# Refining a minibinder against a YbjN domain protein

The target is a bacterial YbjN domain-containing protein.

Target sequence: MSVFEAVTNFFKQDNWHIEKHEDETAFYTNFGGEHGQWRCYGETRESPAQFVFYSLCPIHIPELKRQDISEFLTRANFDLVIGNFEFDLEDGEIRFKTSIDVEGSHLDFNLIKRLVYTNAVMMDQYLPGITAVAYGAVTPLEAIAKIENEV

Starting binder sequence: SLTIFEQIKEFLEEYGDDDDDIEDLFKKSGLDIDTIANILEKLYYAFEFIEDDDDADERKEAVLEALKEELGDEVGELYFKVLKKIYKLLKKR

Predicted complex (target, then binder):
């Protein structure tokens, strides 16, 4: 079973609607969390055997707020165990990435599930802070404190 | 059940002809309902994030100023006025 087949079989069994690319290396899907909805992007490679998943933040950050958002995302990333935020300073795109290299091993259903749901849960958890910082309601430090101290 | 985005769209459709701020927002922004609802949804979650803060009113006023800086005084203020109406309605549900 290819990496692409293993990954897309997970989404099928877990009842996600996916839109596959014709070259069978990538796909789009959507996630609805507690704080919004966003598009997700998955990409696989067969040699080396790799899976990368992205939650795509539903807003692009205006230029005037990109320094504040950079601080917010840097603070968020520091303590994350799995995955990280990526920020394109050129266009204001934020995404959360999880990935794994399984060359020489197996990418089973539970590994895929963990990579996907950890990703979606992290975007959902931080999205209110992203929007509050982007709209000037809080400082990056205040937003991080609220998100990470609620647990 | 309906998402916050869908509830915002229903509100804009229902009151679009009867509320001066909503009519002015559509007219002066020149944006379609999906675009306006998308912006309002994100602002809704920003309000929700700060709602329980002791200084929530001051933080909400900061949102107004950010909207004015981004969208101009008139359109930014219209978004804020409409947001306040929507937030009050949907928080009661």
């Amino acid at each position: 079973m290819s990496v692409f087949e293993a990954v897309t079989n997970f989404f099928k069994q877990d009842n996600w609607h996916i839109e596959k690319h014709e070259d069978e290396t990538a796909f789009y899907t959507n996630f609805g969390g507690e704080h919004g909805q966003w598009r997700c992007y998955g990409e696989t490679r067969e040699s080396p055997a790799q899976f990368v998943f992205y939650s795509l933040c539903p807003i692009h950050i205006p230029e005037l707020k990109r320094q504040d958002i950079s601080e917010f995302l840097t603070r968020a990333n520091f303590d994350l165990v799995i995955g990280n935020f990526e920020f394109d300073l050129e266009d204001g795109e934020i995404r959360f990435k999880t990935s794994i290299d399984v060359e020489g091993s197996h990418l089973d259903f539970n590994l895929i599930k963990r990579l996907v749901y950890t990703n979606a849960v992290m975007m959902d958890q931080y999205l209110p802070g992203i929007t509050a910082v982007a709209y000037g309601a809080v400082t990056p430090l205040e937003a991080i404190a609220k998100i990470e101290n609620e647990v | 059940s309906l998402t916050i985005f869908e509830q915002i769209k229903e509100f804009l459709e229902e009151y679009g002809d009867d509320d001066d701020d909503i009519e002015d927002l559509f007219k002066k922004s020149g944006l379609d309902i999906d675009t306006i609802a998308n912006i309002l949804e994100k602002l809704y979650y920003a309000f929700e994030f700060i709602e329980d803060d002791d200084d929530a009113d001051e933080r909400k006023e900061a949102v107004l100023e950010a909207l004015k800086e981004e969208l101009g005084d008139e359109v930014g203020e219209l978004y804020f006025k409409v947001l306040k109406k929507i937030y009050k309605l949907l928080k009661k549900r």

Every structure and binding outcome here is a computed prediction, not a measurement.

1. Q: How is predicted binding affected by F49Y in the binder? A: Negatively, by a wide margin. F49, on helix 3, nestles among the target's P128, G129, A132, A143, K146 and I147, and its backbone hydrogen-bonds to K146. With tyrosine, the binder can't be reliably placed. This largely nonpolar pocket may have no room or partner for a hydroxyl.

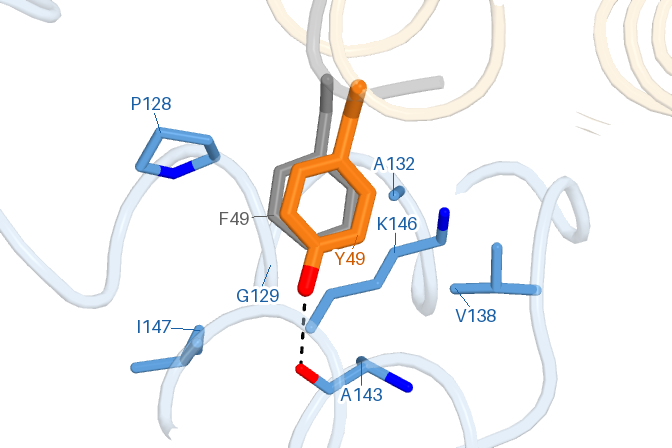
F49Y, with the old side chain gray, the new one orange, and target residues including P128, A132 and I147 blue. In every panel, a dashed line is a polar contact in that particular model; the discussion ignores those that don't recur across predictions.

2. Q: Does F49S raise, lower or preserve predicted binding? A: It lowers it sharply. Again, no dependable bound arrangement emerges. Serine is small and polar, so it probably leaves the phenylalanine's pocket unfilled.

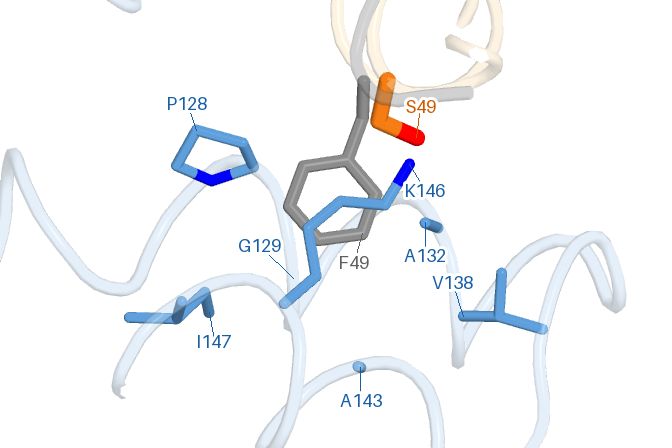
F49S laid onto the earlier design's pose, near target P128, A132 and I147.

3. Q: Would you keep or drop I39Y+V63K? A: Drop it; predicted binding suffers badly. I39 on helix 3 only grazes target Y135, while V63 on helix 4 rests against Y135 and A137. The candidate's placement is uncertain. A charge beside that nonpolar patch could be costly, but either substitution may be responsible.

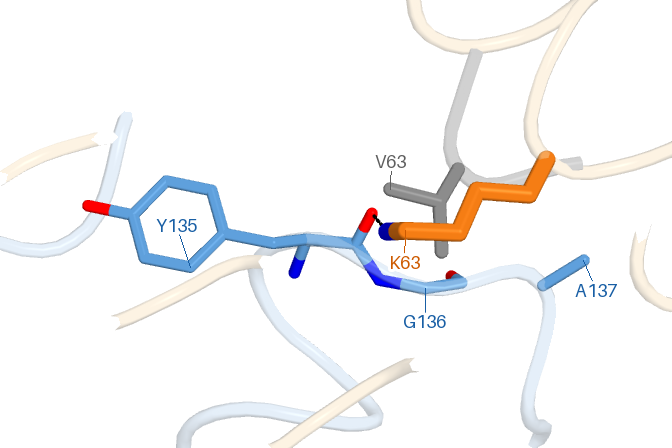
V63K beside target Y135, G136 and A137.

4. Q: What does R59Y do to modelled binding? A: It weakens it greatly. R59, on helix 4, lies against target A137 and V138, hydrogen-bonds to the A137 backbone and forms a salt bridge with E142. Tyrosine yields no convincing complex, plausibly because a rigid, neutral ring can't replace that flexible positive charge.

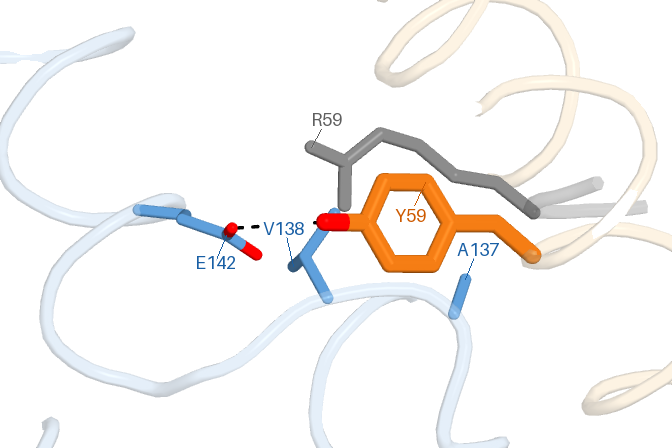
R59Y beside target A137, V138 and E142.

5. Q: Is K42Q expected to raise, lower or preserve binding? A: Raise it. On helix 3, glutamine retains lysine's contacts with target P58 and I59, reaches L127 and hydrogen-bonds to T131. Binder F5, Y45 and A46 also gain contacts with target Q37, E34 and T131, respectively. A neutral amide seems to suit this partly nonpolar site better than a charge. This candidate replaces the starting sequence as the working design.

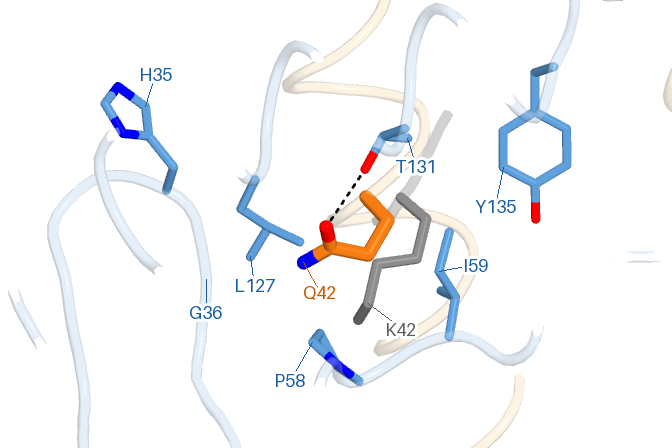
K42Q among target P58, I59, L127 and T131.

6. Q: Would you keep Q42P+A62Y or drop it? A: Drop it; computed binding suffers. Of glutamine's target partners, proline retains only I59, and it may also distort helix 3. On helix 4, A62 skims target Y135 and G136, whereas Y62 leans on A137. Binder V63 gains a backbone hydrogen bond with target Y135, but I50 and R59 lose their hold on target A137, perhaps crowded out by the new ring.

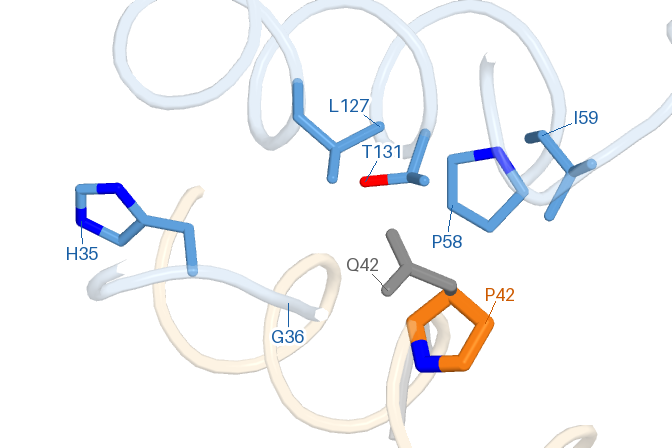
Q42P among target P58, I59, L127 and T131.

7. Q: How is predicted binding affected by L43M+Y45N? A: Negatively. Both sit on helix 3. Methionine touches target Y135, as leucine does. Y45 lies along target E34 and H35 and hydrogen-bonds to the E34 backbone; asparagine bonds to the H35 backbone instead and loses E34. Binder F49 picks up target V138. The missing ring at 45 may explain the decline, though neither substitution is tested alone.

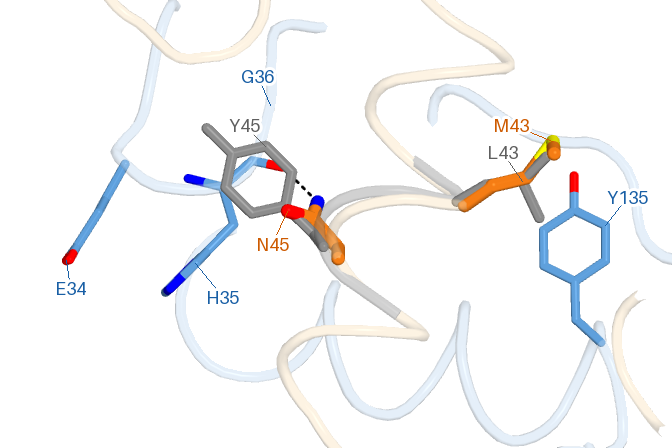
L43M+Y45N near target E34, H35 and Y135.

8. Q: Does V63W raise, lower or preserve modelled binding? A: It lowers it substantially. Tryptophan stays on target Y135 but trades A137 for A132 and G136, and binder I50 and R59 no longer rest against A137. The bulky ring probably disturbs the local fit. A new hydrogen bond from Q42 to the target's H35 backbone and a contact from E70 to target Y135 don't compensate.

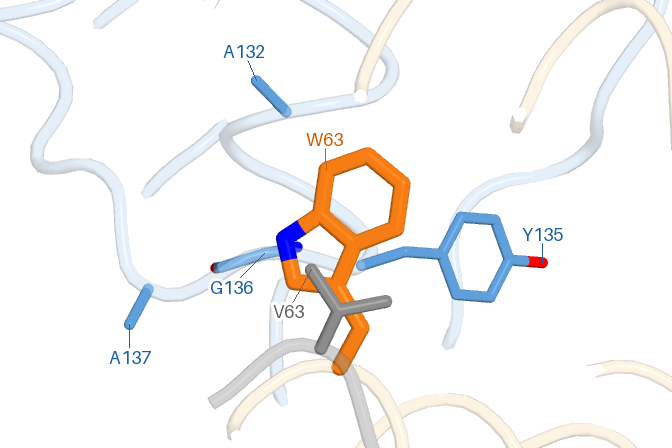
V63W beside target A132, Y135, G136 and A137.

9. Q: Is F5N+F49T one to keep or drop? A: Drop it; predicted binding falls steeply. On helix 1, N5 replaces a ring contact with target Q37 by a hydrogen bond. T49 reaches only A132 and K146 in the target pocket. Q42 gains the bond to target H35, while Y45 stops leaning on target E34. Given the earlier results at 49, the underfilled pocket is the likelier cause.

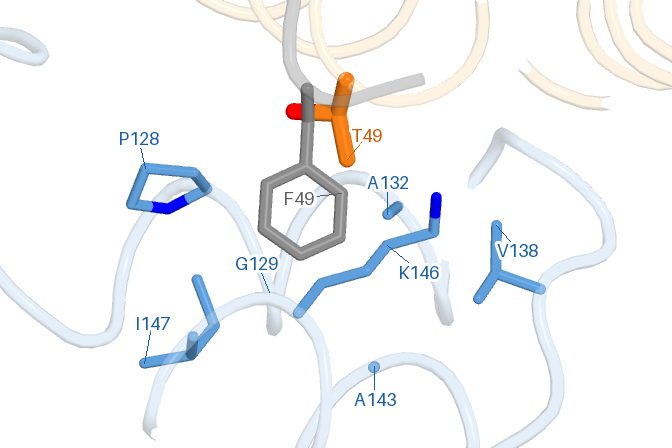
F49T among target P128, A132, K146 and I147.

10. Q: How does Y45F+R59K affect computed binding? A: Positively. F45 still lies against target E34 and H35, and K59 preserves the contacts with target A137 and V138 and the E142 salt bridge. Each gives up a hydrogen bond to the target backbone, so the contacts don't explain the gain. They do suggest that the ring and the charge matter more than those bonds. Both substitutions join the working design.

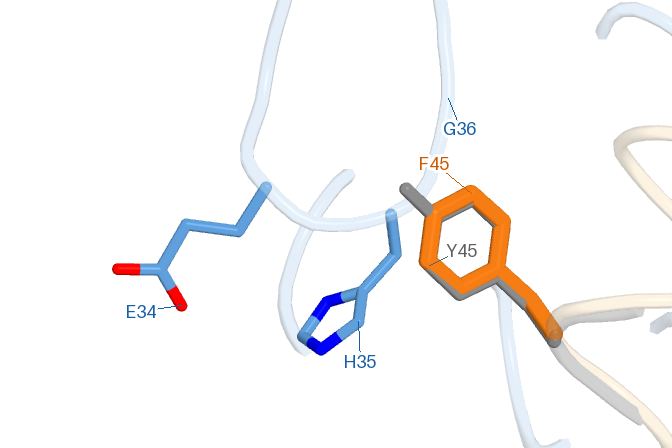
Y45F beside target E34, H35 and G36.

11. Q: Does E41L+K59M raise, lower or preserve predicted binding? A: It lowers it a great deal. On helix 3, L41 adds target H35 to the existing G36 contact, and binder N38 gains a hydrogen bond to the target's Q37 backbone. Methionine still touches target A137 and V138 but cannot form the E142 salt bridge. Binder D53 also loses its bridge to target K146, and V63 parts from target A137. Together with R59Y, this suggests that position 59 needs a positive charge, although E41L may contribute.

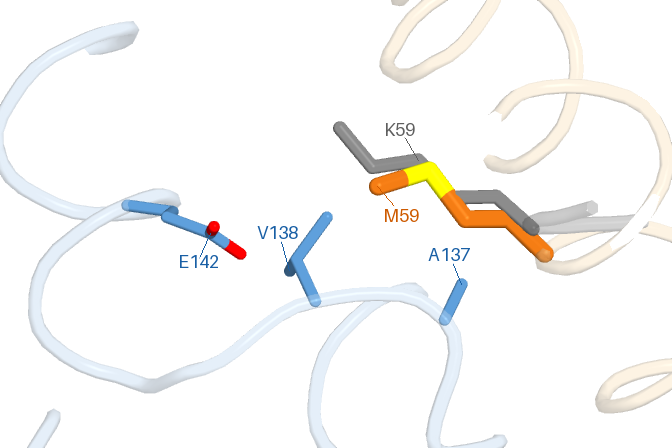
K59M beside target A137, V138 and E142.

12. Q: Would you keep or drop F5Q+L67Y? A: Drop it; modelled binding is far weaker. Both positions retain their target partners, Q37 for position 5 and Y135 for position 67 on helix 4. The losses appear elsewhere: Q42 separates from target P58 and I59, and L43 from target Y135. One or both substitutions may shift how helix 3 sits.

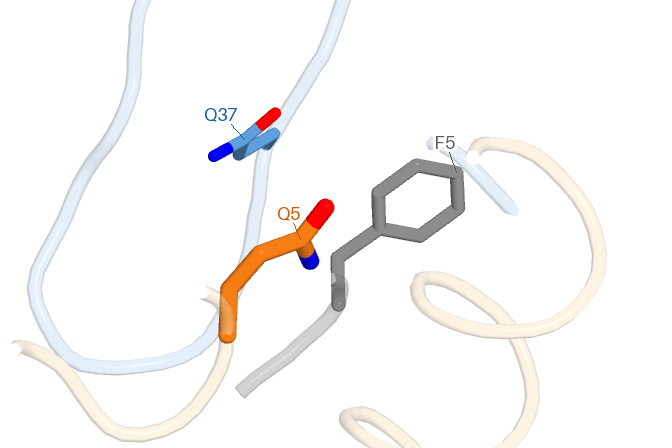
F5Q beside target Q37.

13. Q: What does E48V+A66S do to predicted binding? A: It improves it. On helix 3, E48 only brushes target H35, and valine has no consistent partner. On helix 4, serine keeps alanine's contact with target Y135 and adds a hydrogen bond to its backbone, at little cost in bulk. That bond is a plausible source of the gain, though the pair isn't separated. Q42 also bonds to the target's H35 backbone, but it does so in some rejected candidates too. Both substitutions enter the working design.

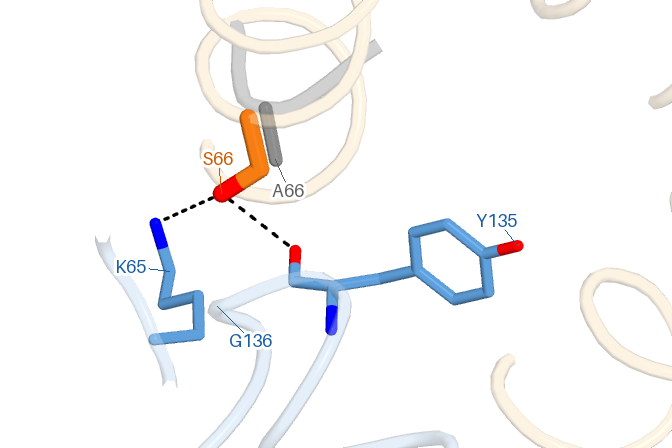
A66S near target K65, Y135 and G136.

14. Q: Is L71F expected to raise, lower or preserve binding? A: Preserve it, more or less. L71, on helix 4, makes no lasting contact, and phenylalanine only just reaches target Y135. The position seems too peripheral for this swap to matter, and the working design keeps leucine.

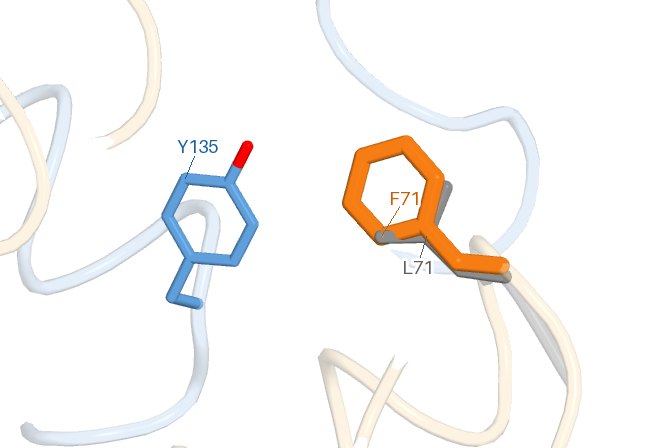
L71F near target Y135.

15. Q: Would you keep V63F or drop it? A: Either way; predicted binding hardly shifts. Phenylalanine holds target Y135 and exchanges A137 for G136. Binder N38, L43 and I50 lose their links to target P58, Y135 and A137, respectively. The contacts don't show why this is tolerated when tryptophan isn't, though the smaller ring may be easier to accommodate. V63 stays.

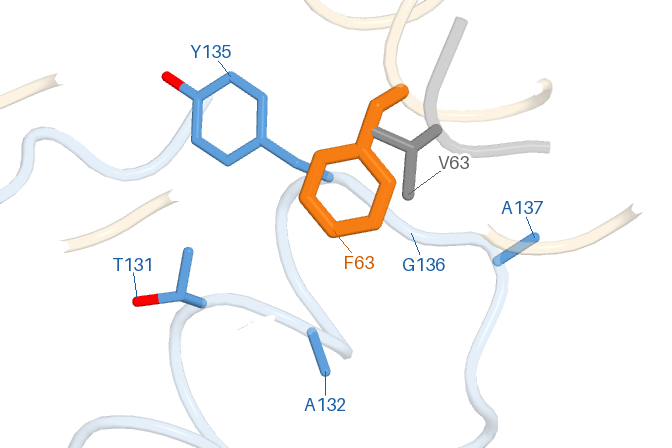
V63F beside target Y135, G136 and A137.

16. Q: How is computed binding affected by N38T? A: Positively. On helix 3, asparagine hydrogen-bonds to the backbone of target P58, whereas threonine sits against that proline. Its methyl group may suit the nonpolar ring, and the lost bond may be worth little where water competes for it. T38 joins the working design.

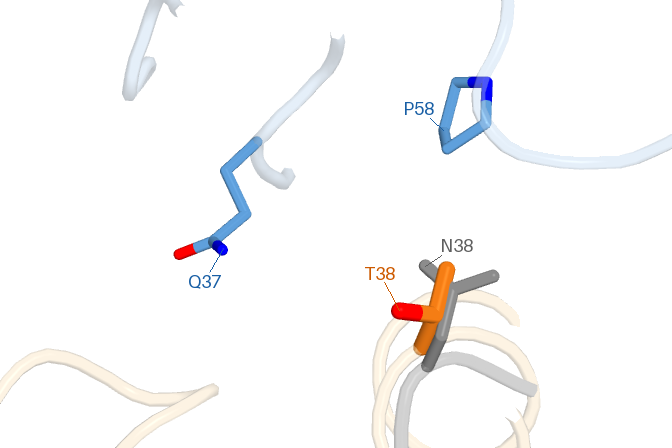
N38T beside target Q37 and P58.

17. Q: Does F45G+F49L raise, lower or preserve predicted binding? A: It lowers it. Glycine gives up the ring contact with target H35 and makes only a glancing approach to P128. Leucine, though hydrophobic, retains just P128 and K146 in the target pocket. Both substitutions shrink the contact surface, and glycine may also loosen helix 3, so either could be at fault. Neither is carried forward.

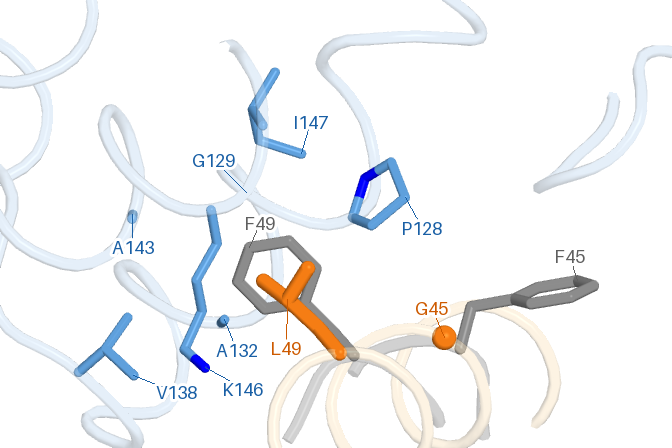
F45G+F49L with target P128, A132, K146 and I147.

The best design overall carries N38T+K42Q+Y45F+E48V+R59K+A66S. Its interface is modelled with confidence, and it is predicted to bind far better than the starting binder.

Final binder sequence: SLTIFEQIKEFLEEYGDDDDDIEDLFKKSGLDIDTIATILEQLYFAFVFIEDDDDADEKKEAVLESLKEELGDEVGELYFKVLKKIYKLLKKR

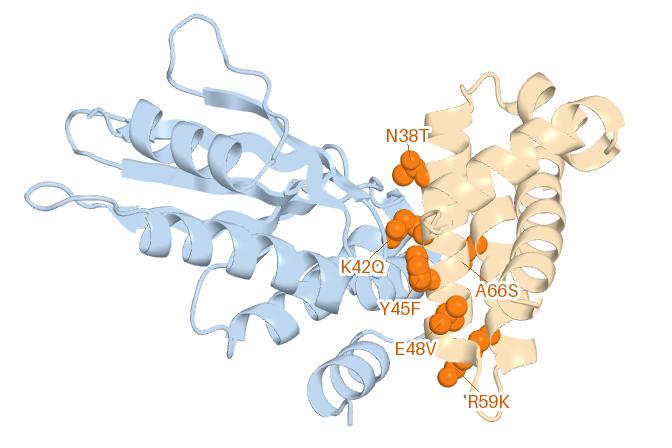
The whole final complex, with the target pale blue, the binder pale orange and the side chains that differ from the start as orange spheres.

So what does this target want from a binder? The predictions favor an interface carried by helices 3 and 4, with phenylalanine at 49 filling the pocket around target P128, A132 and I147. Along helix 3, they also favor a neutral glutamine at 42 to hydrogen-bond with target T131, threonine at 38 against target P58, and probably an aromatic ring at 45 against target H35.

On helix 4, they favor a positive side chain at 59 facing target E142, complemented by the loop residue D53 facing target K146. Around target Y135, the best design places nonpolar L43, V63 and L67, plus a small hydrogen-bonding serine at 66, whose benefit is seen only together with E48V.

The predictions argue against tyrosine or smaller side chains at 49, neutral replacements at 59 and tryptophan at 63. Proline at 42, lysine at 63 and polar replacements for F5 are also suspect, though each appears only alongside another substitution. Finally, judge a substitution across the whole interface, since a side chain can keep or add contacts of its own while its neighbors lose theirs.